User: The target is a type II toxin-antitoxin system RelE/ParE family toxin from Alphaproteobacteria.

Target sequence: MWTVLYYNDRVRREIEEWPVGIYADFLRLVEWLEAEGLDLRMPHSRAMSGGLFELRCKGPEGIGRAFYCTQVGRELVILHSIVKKSQATPDRDLKLARRRLKEVQS

Starting nanobody, numbered sequentially along its chain: EVQLVESGGGLVQPGGSLTLSCAASGFTVSTNAMAWYRQAPGKKRELVAYISSRGITAYMKSVKGRFTISRDNAKNSVYLQMNSLRAEDTAVYYCAAYDRRDFDEYWGQGTLVTVSS

This is the structural model for those sequences.
């Protein structure tokens, strides 16, 4: 069983402010992450290079993405999140997630 | 076999209250996420309230502060307390359950709520 953590309280609060359909999907996927960890796969999670993963949330209001990584001791850390109308992730959000990944893994 | 049976719908005047119930069988409410959806005539089904397996709740903005989702693990049931009802709350309300391991969704047949003066 995996423990899901947030990089900080701001990340958690920002996700809680997501539209309700997207936030509910996030909550379901987090429970699955706690049970399955790295076994969670497409279409719900996507492995990205360098140990970064993308939790793929959606609802009638749009698309949510939560970026996460793993730590020793079966911990998953949610690093950053966005809500968007399209599939593309803005480059600055990806860079922020990767910066936080380096901090967590150091 | 999973079954979800809603009850408690009916006709109520604006400002009134109703409690909807959803009894589950073949499915354990305490270990899974549950939700209430509604569908008004000519509209798409929309999520009204959600409760995670850990008791985290979320609500659509128009019902927040008026509706409360809860569960009773001993009765294997989920409830929606609806207060300060408005005409726009008129809809068929559906209970939904989510299997956390494989994302299967289970649905009840619905219960009609009519808010009319």
């Amino acid at each position: 069983m995996w423990t899901v953590l947030y990089y900080n309280d701001r990340v958690r609060r920002e996700i809680e402010e997501w539209p309700v359909g997207i936030y509910a999907d996030f909550l379901r996927l987090v429970e699955w992450l706690e049970a399955e960890g790295l076994d969670l796969r497409m279409p719900h999670s996507r492995a990205m290079s360098g140990g970064l993963f993308e939790l793929r949330c959606k609802g009638p209001e749009g698309i949510g993405r939560a970026f996460y990584c793993t730590q020793v001791g079966r911990e998953l850390v949610i690093l950053h999140s966005i809500v968007k109308k399209s599939q593309a992730t803005p480059d600055r959000d990806l860079k922020l997630a990767r910066r936080r990944l380096k901090e967590v893994q150091s | 076999e999973v079954q979800l049976v809603e009850s408690g719908g009916g006709l109520v005047q604006p400002g009134g209250s109703l409690t909807l119930s959803c009894a589950a069988s073949g499915f354990t409410v305490s270990t899974n996420a549950m939700a209430w959806y509604r569908q008004a005539p000519g509209k798409k089904r929309e999520l009204v309230a959600y409760i995670s397996s850990r008791g985290i709740t979320a609500y659509m903005k128009s019902v927040k502060g008026r509706f409360t989702i809860s569960r009773d693990n001993a009765k294997n049931s989920v409830y929606l307390q609806m207060n300060s009802l408005r005409a726009e709350d008129t809809a068929v309300y559906y209970c939904a359950a989510y299997d956390r391991r494989d994302f299967d969704e289970y649905w009840g047949q619905g219960t009609l709520v009519t808010v009319s003066s």

All structures and outcomes here are computed predictions, with no experiment behind them.

What happens when the binder takes S52K in CDR2 and D102A in CDR3?

Expert: This mutant scores far below the starting design, which remains the incumbent. Originally S52 grazes target E31 and D102 has no steady partner; with both changes, the nanobody cannot be placed reliably. The long lysine may crowd the interface, but this pair cannot separate the two effects.

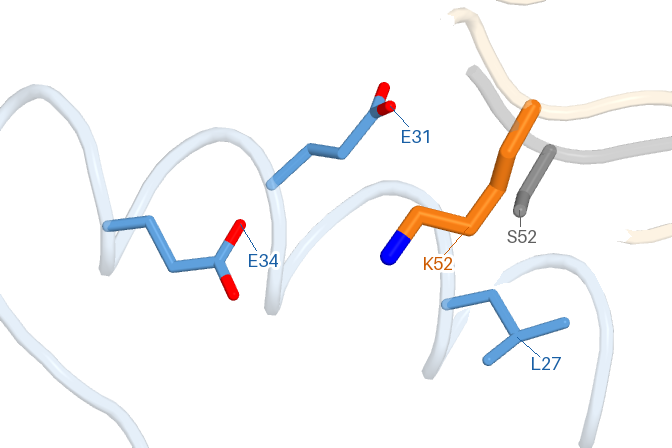
S52K near target L27, E31 and E34, with the old side chain gray, the new one orange and target residues blue. The close-ups each come from a single predicted structure, whose polar contacts are dashed; the description keeps to bonds found in a majority of the models.

User: What about R101W in CDR3?

Expert: It scores about level with the incumbent and is not kept. R101 only brushes target W32, and the tryptophan finds no lasting contact, so this position seems to contribute little.

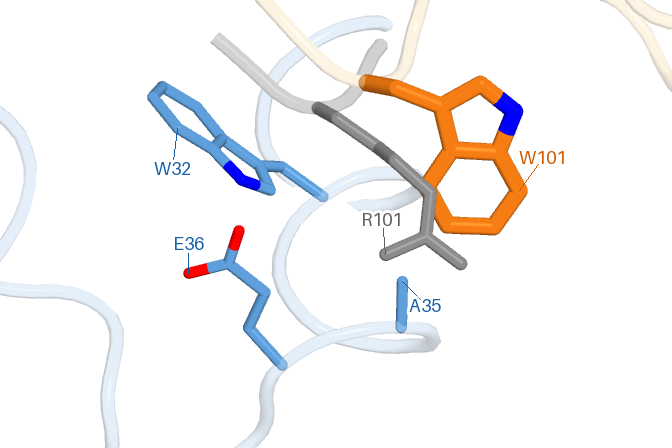
R101W beside target W32, A35 and E36.

User: How does S52M fare?

Expert: It is predicted to bind far worse and is dropped. Serine's light touch on target E31 gives way to a complex with no dependable arrangement. Methionine is uncharged, which suggests that extra bulk or loss of the hydroxyl is enough to cause trouble.

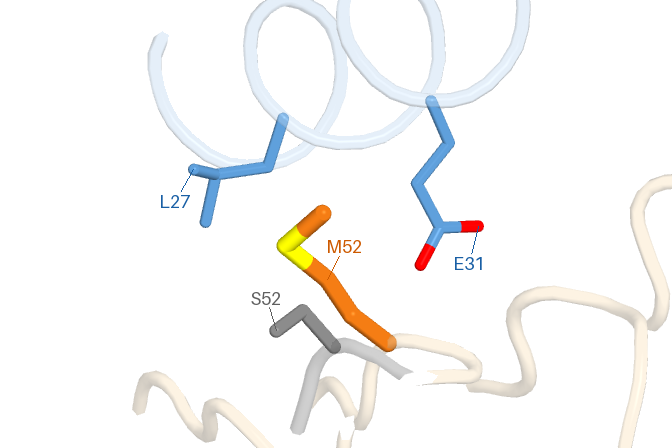
S52M with target L27 and E31.

User: And S52R?

Expert: The calculation strongly disfavors it, so S52 stays. Arginine could in principle pair with target E31, which the serine just reaches, yet no convincing bound structure emerges. Fit probably matters more here than complementary charge.

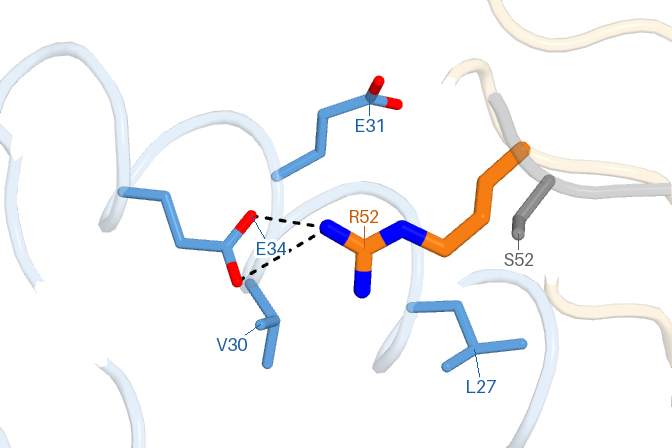
S52R among target L27, V30, E31 and E34.

User: What does Y50V do in CDR2?

Expert: This change is expected to hurt and is set aside. Y50 lies against A24, L27 and R28 on a target helix, whereas the valine mutant has no well-defined position on the toxin. A short, branched side chain presumably cannot cover the same surface as the ring.

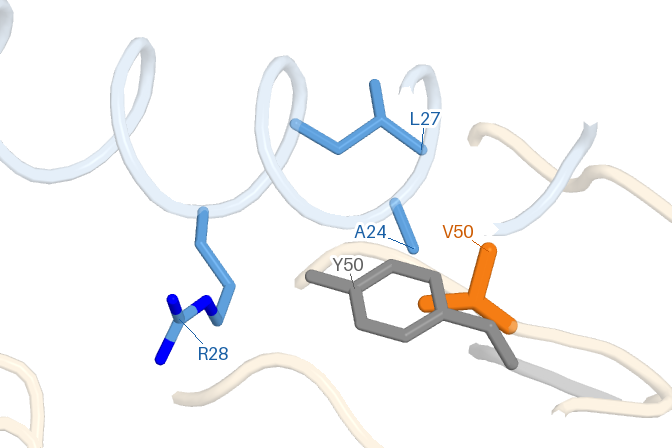
Y50V facing target A24, L27 and R28.

User: Suppose Y50R comes with F103P in CDR3.

Expert: That mutant is expected to be a much weaker binder, and the incumbent stands. It replaces both the tyrosine on target A24, L27 and R28 and the phenylalanine on target R28, L29, W32 and H44, and its placement becomes uncertain. Arginine may be repelled by target R28, and proline may distort CDR3, but neither can be blamed individually.

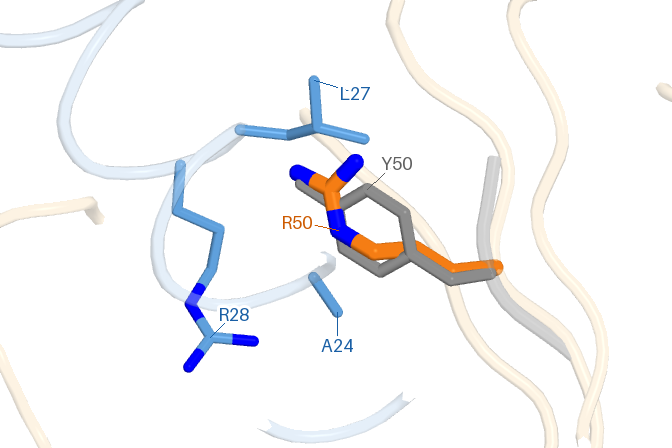
Y50R, with the mutant laid onto the earlier design's pose, near target A24, L27 and R28.

User: How about Y50V together with R100I in CDR3?

Expert: The pair scores below the incumbent and is not adopted. V50 keeps target A24 but loses L27 and R28. I100 rests against target E31, where arginine only skimmed E31 and W32, and binder S52 now meets target L27. These gains apparently fail to make up for the lost aromatic packing.

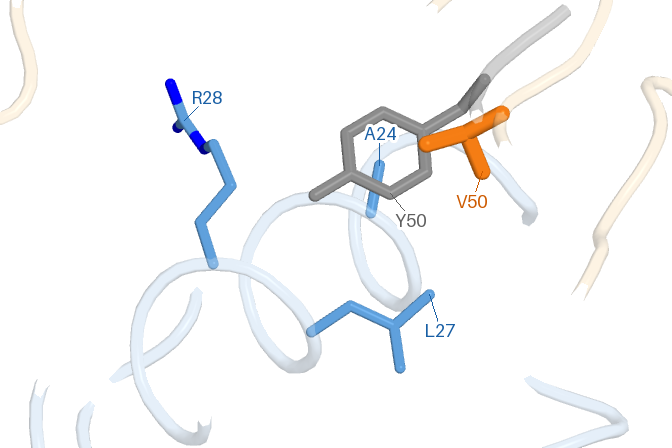
Y50V in the double mutant, with target A24, L27 and R28.

User: What comes of A58V in CDR2?

Expert: It is predicted to bind better and becomes the incumbent. Alanine contacts only target Y23, while valine also reaches V20, so its extra methyl groups plausibly fill out a hydrophobic patch. Elsewhere, binder Y37 gains target P60, R100 gains target W32 and F103 gains target E36, while binder I56 leaves target L27 and F103 leaves target L29. The nanobody seems to settle a little differently.

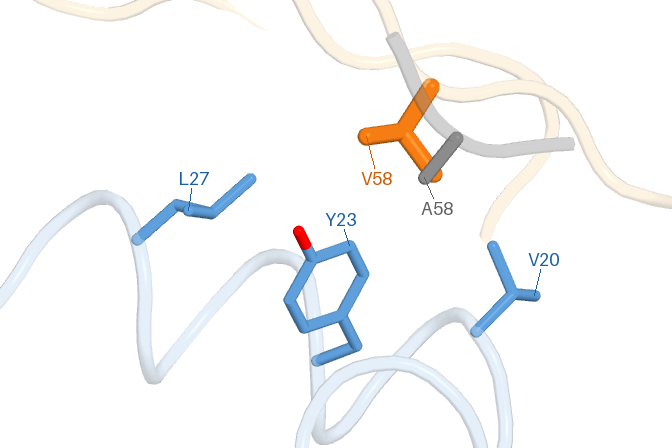
A58V next to target V20, Y23 and L27.

User: On that background, what about A33P in CDR1 with R100I?

Expert: The calculation disfavors this mutant, and neither change is kept. A33 grazes target E31, and proline adds only a faint touch on R28. Arginine's packing against target W32 dwindles to glancing contacts of isoleucine with E31 and W32. Binder Y37 also loses target P60, and F103 loses target E36 and L40. Either change could lie behind this loosening.

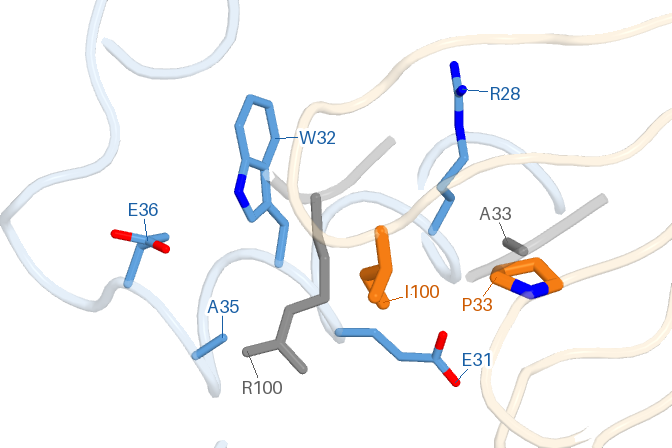
R100I and A33P with target R28, E31, W32, A35 and E36.

User: What happens with Y50S and S53M, both in CDR2?

Expert: Together they are expected to help, and this mutant is the new incumbent. S50 hardly reaches target A24, giving up the tyrosine's packing on A24, L27 and R28 and its hydrogen bond to the R28 backbone. M53 keeps the backbone hydrogen bond to target E31 and trades serine's side-chain bond for packing on that residue. Binder A33 now meets target R28, and R54 gains a backbone hydrogen bond to E31. Removing the ring may let the loops sit closer, though this mutant cannot apportion the credit.

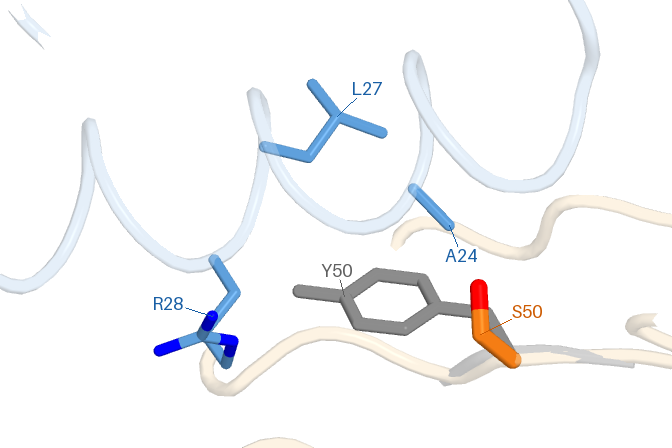
Y50S opposite target A24, L27 and R28.

User: How does R100N compare?

Expert: It is expected to be a weaker binder, so R100 stays. Both side chains lie against target W32, but binder Y98 loses W32, and F103 loses target E36 and its backbone hydrogen bond to target H44. Binder R54 gains packing on target E34, apparently too little to compensate. The long arginine may help position the rest of CDR3.

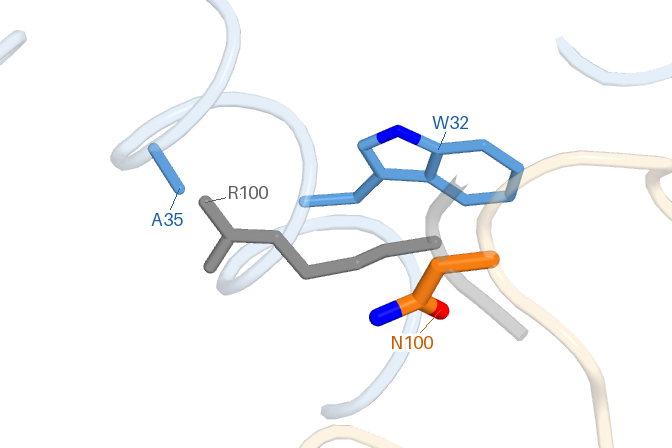
R100N beside target W32 and A35.

User: What if M53S restores the original serine?

Expert: The reversion scores below the incumbent, and methionine is retained. The backbone hydrogen bond to target E31 persists, while packing on E31 turns back into a side-chain hydrogen bond. This isolates a contribution from M53 when S50 is present: covering the glutamate's aliphatic stem may be worth more than another polar bond.

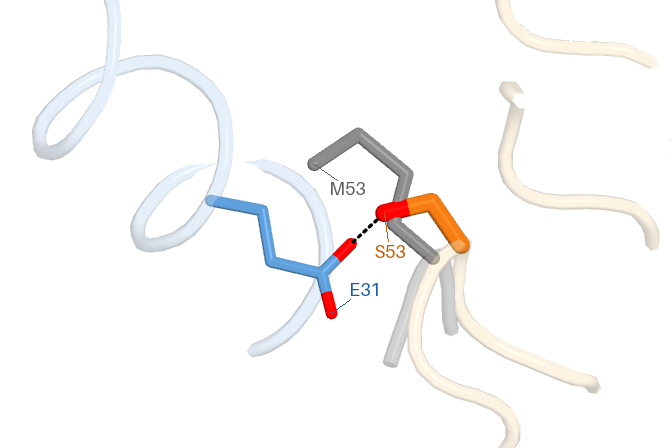
M53S at target E31.

User: What about V58F with D99I in CDR3?

Expert: This mutant is predicted to bind far worse and is discarded. F58 touches target V20, Y23 and A24, just as valine does in the incumbent, and binder position 99 only brushes target W32 either way. The contacts do not explain the drop or show which change causes it.

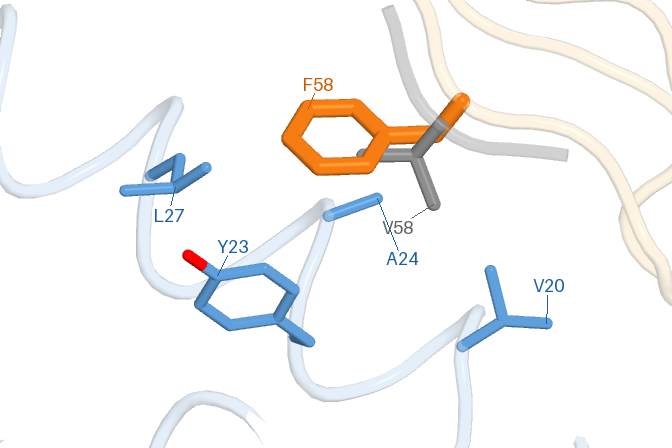
V58F against target V20, Y23, A24 and L27.

User: How does S52R behave in the present incumbent?

Expert: It is expected to hurt badly here too, so serine remains. S52 now forms a hydrogen bond with target E31, and with arginine no reliable binding mode is found. Every larger residue tried here gives the same result, suggesting a tight space suited to a small hydroxyl side chain.

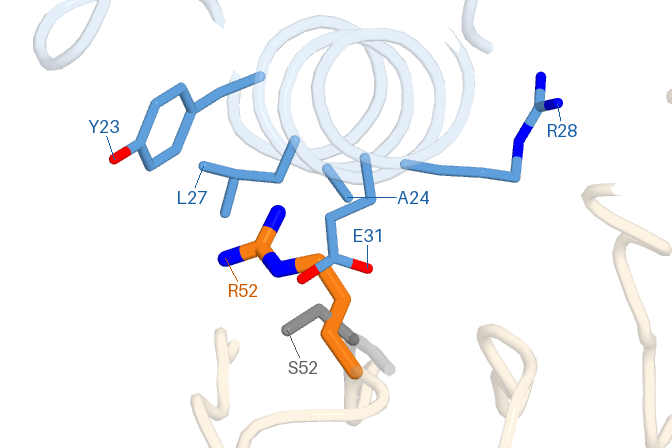
S52R, with the mutant laid onto the earlier design's pose, among target Y23, A24, L27, R28 and E31.

User: And F103M?

Expert: The calculation is roughly indifferent, and F103 stays. Methionine preserves packing on target W32, L40 and H44 and the backbone hydrogen bond to H44, losing only E36. A flexible hydrophobic side chain seems able to stand in for the ring.

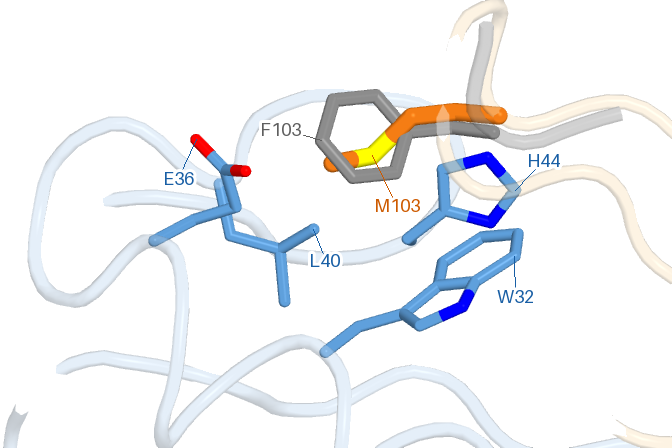
F103M with target W32, E36, L40 and H44.

User: What does R54P do in CDR2?

Expert: It scores far below the incumbent and is rejected. R54 packs against target E31, makes a backbone hydrogen bond to it and forms a salt bridge with target E34; the proline mutant cannot be positioned with confidence. Proline lacks both the charge and a backbone NH, and it restricts the loop's shape, any of which could matter.

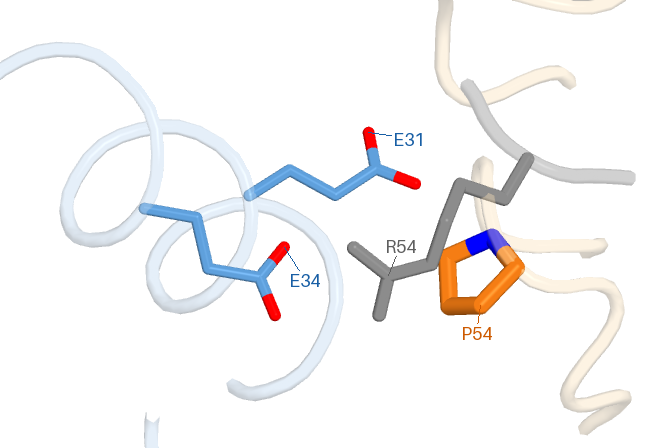
R54P near target E31 and E34.

User: What about D99I alone?

Expert: It is favored by the calculation and becomes the incumbent. Isoleucine, like aspartate, only skims target W32, so direct contact does not explain the gain. Binder R100 picks up target A35 while Y98 loses target W32, which hints at an adjustment of CDR3. Since D99I helps alone, V58F is the likely cause of the earlier pair's drop, perhaps because the ring is too large.

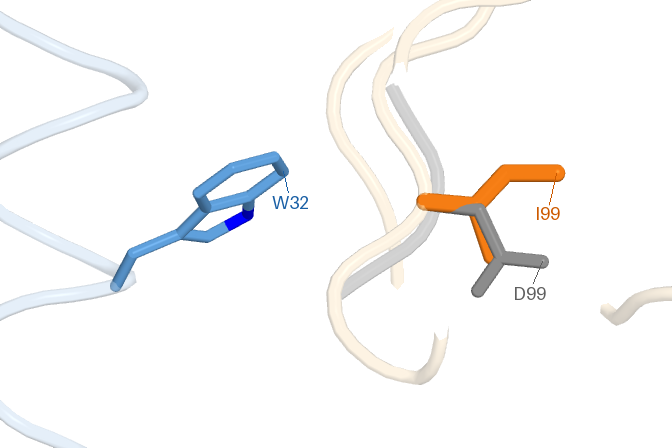
D99I beside target W32.

User: Which design is best overall?

Expert: The incumbent carrying Y50S, S53M, A58V and D99I is best. It is predicted to bind far better than the starting nanobody, and its interface is modelled with confidence.

Final sequence: EVQLVESGGGLVQPGGSLTLSCAASGFTVSTNAMAWYRQAPGKKRELVASISMRGITVYMKSVKGRFTISRDNAKNSVYLQMNSLRAEDTAVYYCAAYIRRDFDEYWGQGTLVTVSS

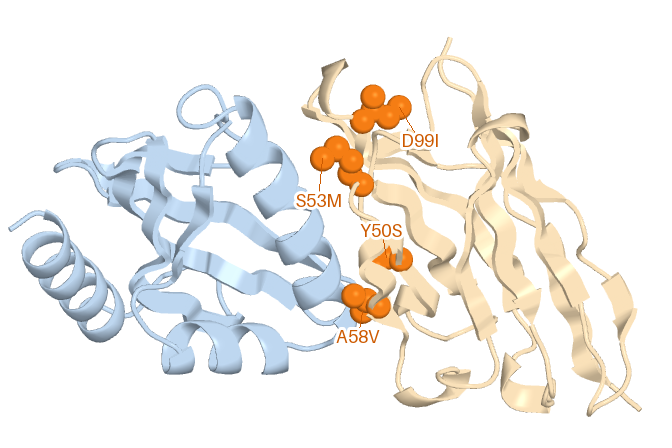
The whole final complex, with the target pale blue, the binder pale orange and side chains that differ from the start as orange spheres.

User: What does this target want from a binder?

Expert: The predictions favor a CDR2 fitted closely around target E31 and E34: a small hydrogen-bonding serine at 52, methionine packing at 53, and arginine at 54 for a backbone hydrogen bond and a salt bridge. Target V20, Y23 and A24 suit a modest hydrophobic residue such as valine at binder position 58. Serine at 50 is favored in company with M53, whereas valine there is disfavored in the starting background.

In CDR3, the predictions favor isoleucine over aspartate at 99 and arginine at 100, which lies along target W32 and A35 and forms a salt bridge with E36. Position 103 suits a sizeable hydrophobic side chain, phenylalanine or methionine, against target W32 and L40. Around these, binder A33 and Y98 meet target R28, framework L47 covers target V20 and G21, framework Y37 meets target P60, and binder E105 pairs with target K58, though no mutant tests these individually.

The changes to avoid, on these predictions, are long side chains at 52, proline at 54, asparagine at 100 and probably a large ring at 58. Isoleucine at 100, arginine at 50 and proline at 33 or 103 appear only in disfavored pairs, so their separate effects remain uncertain.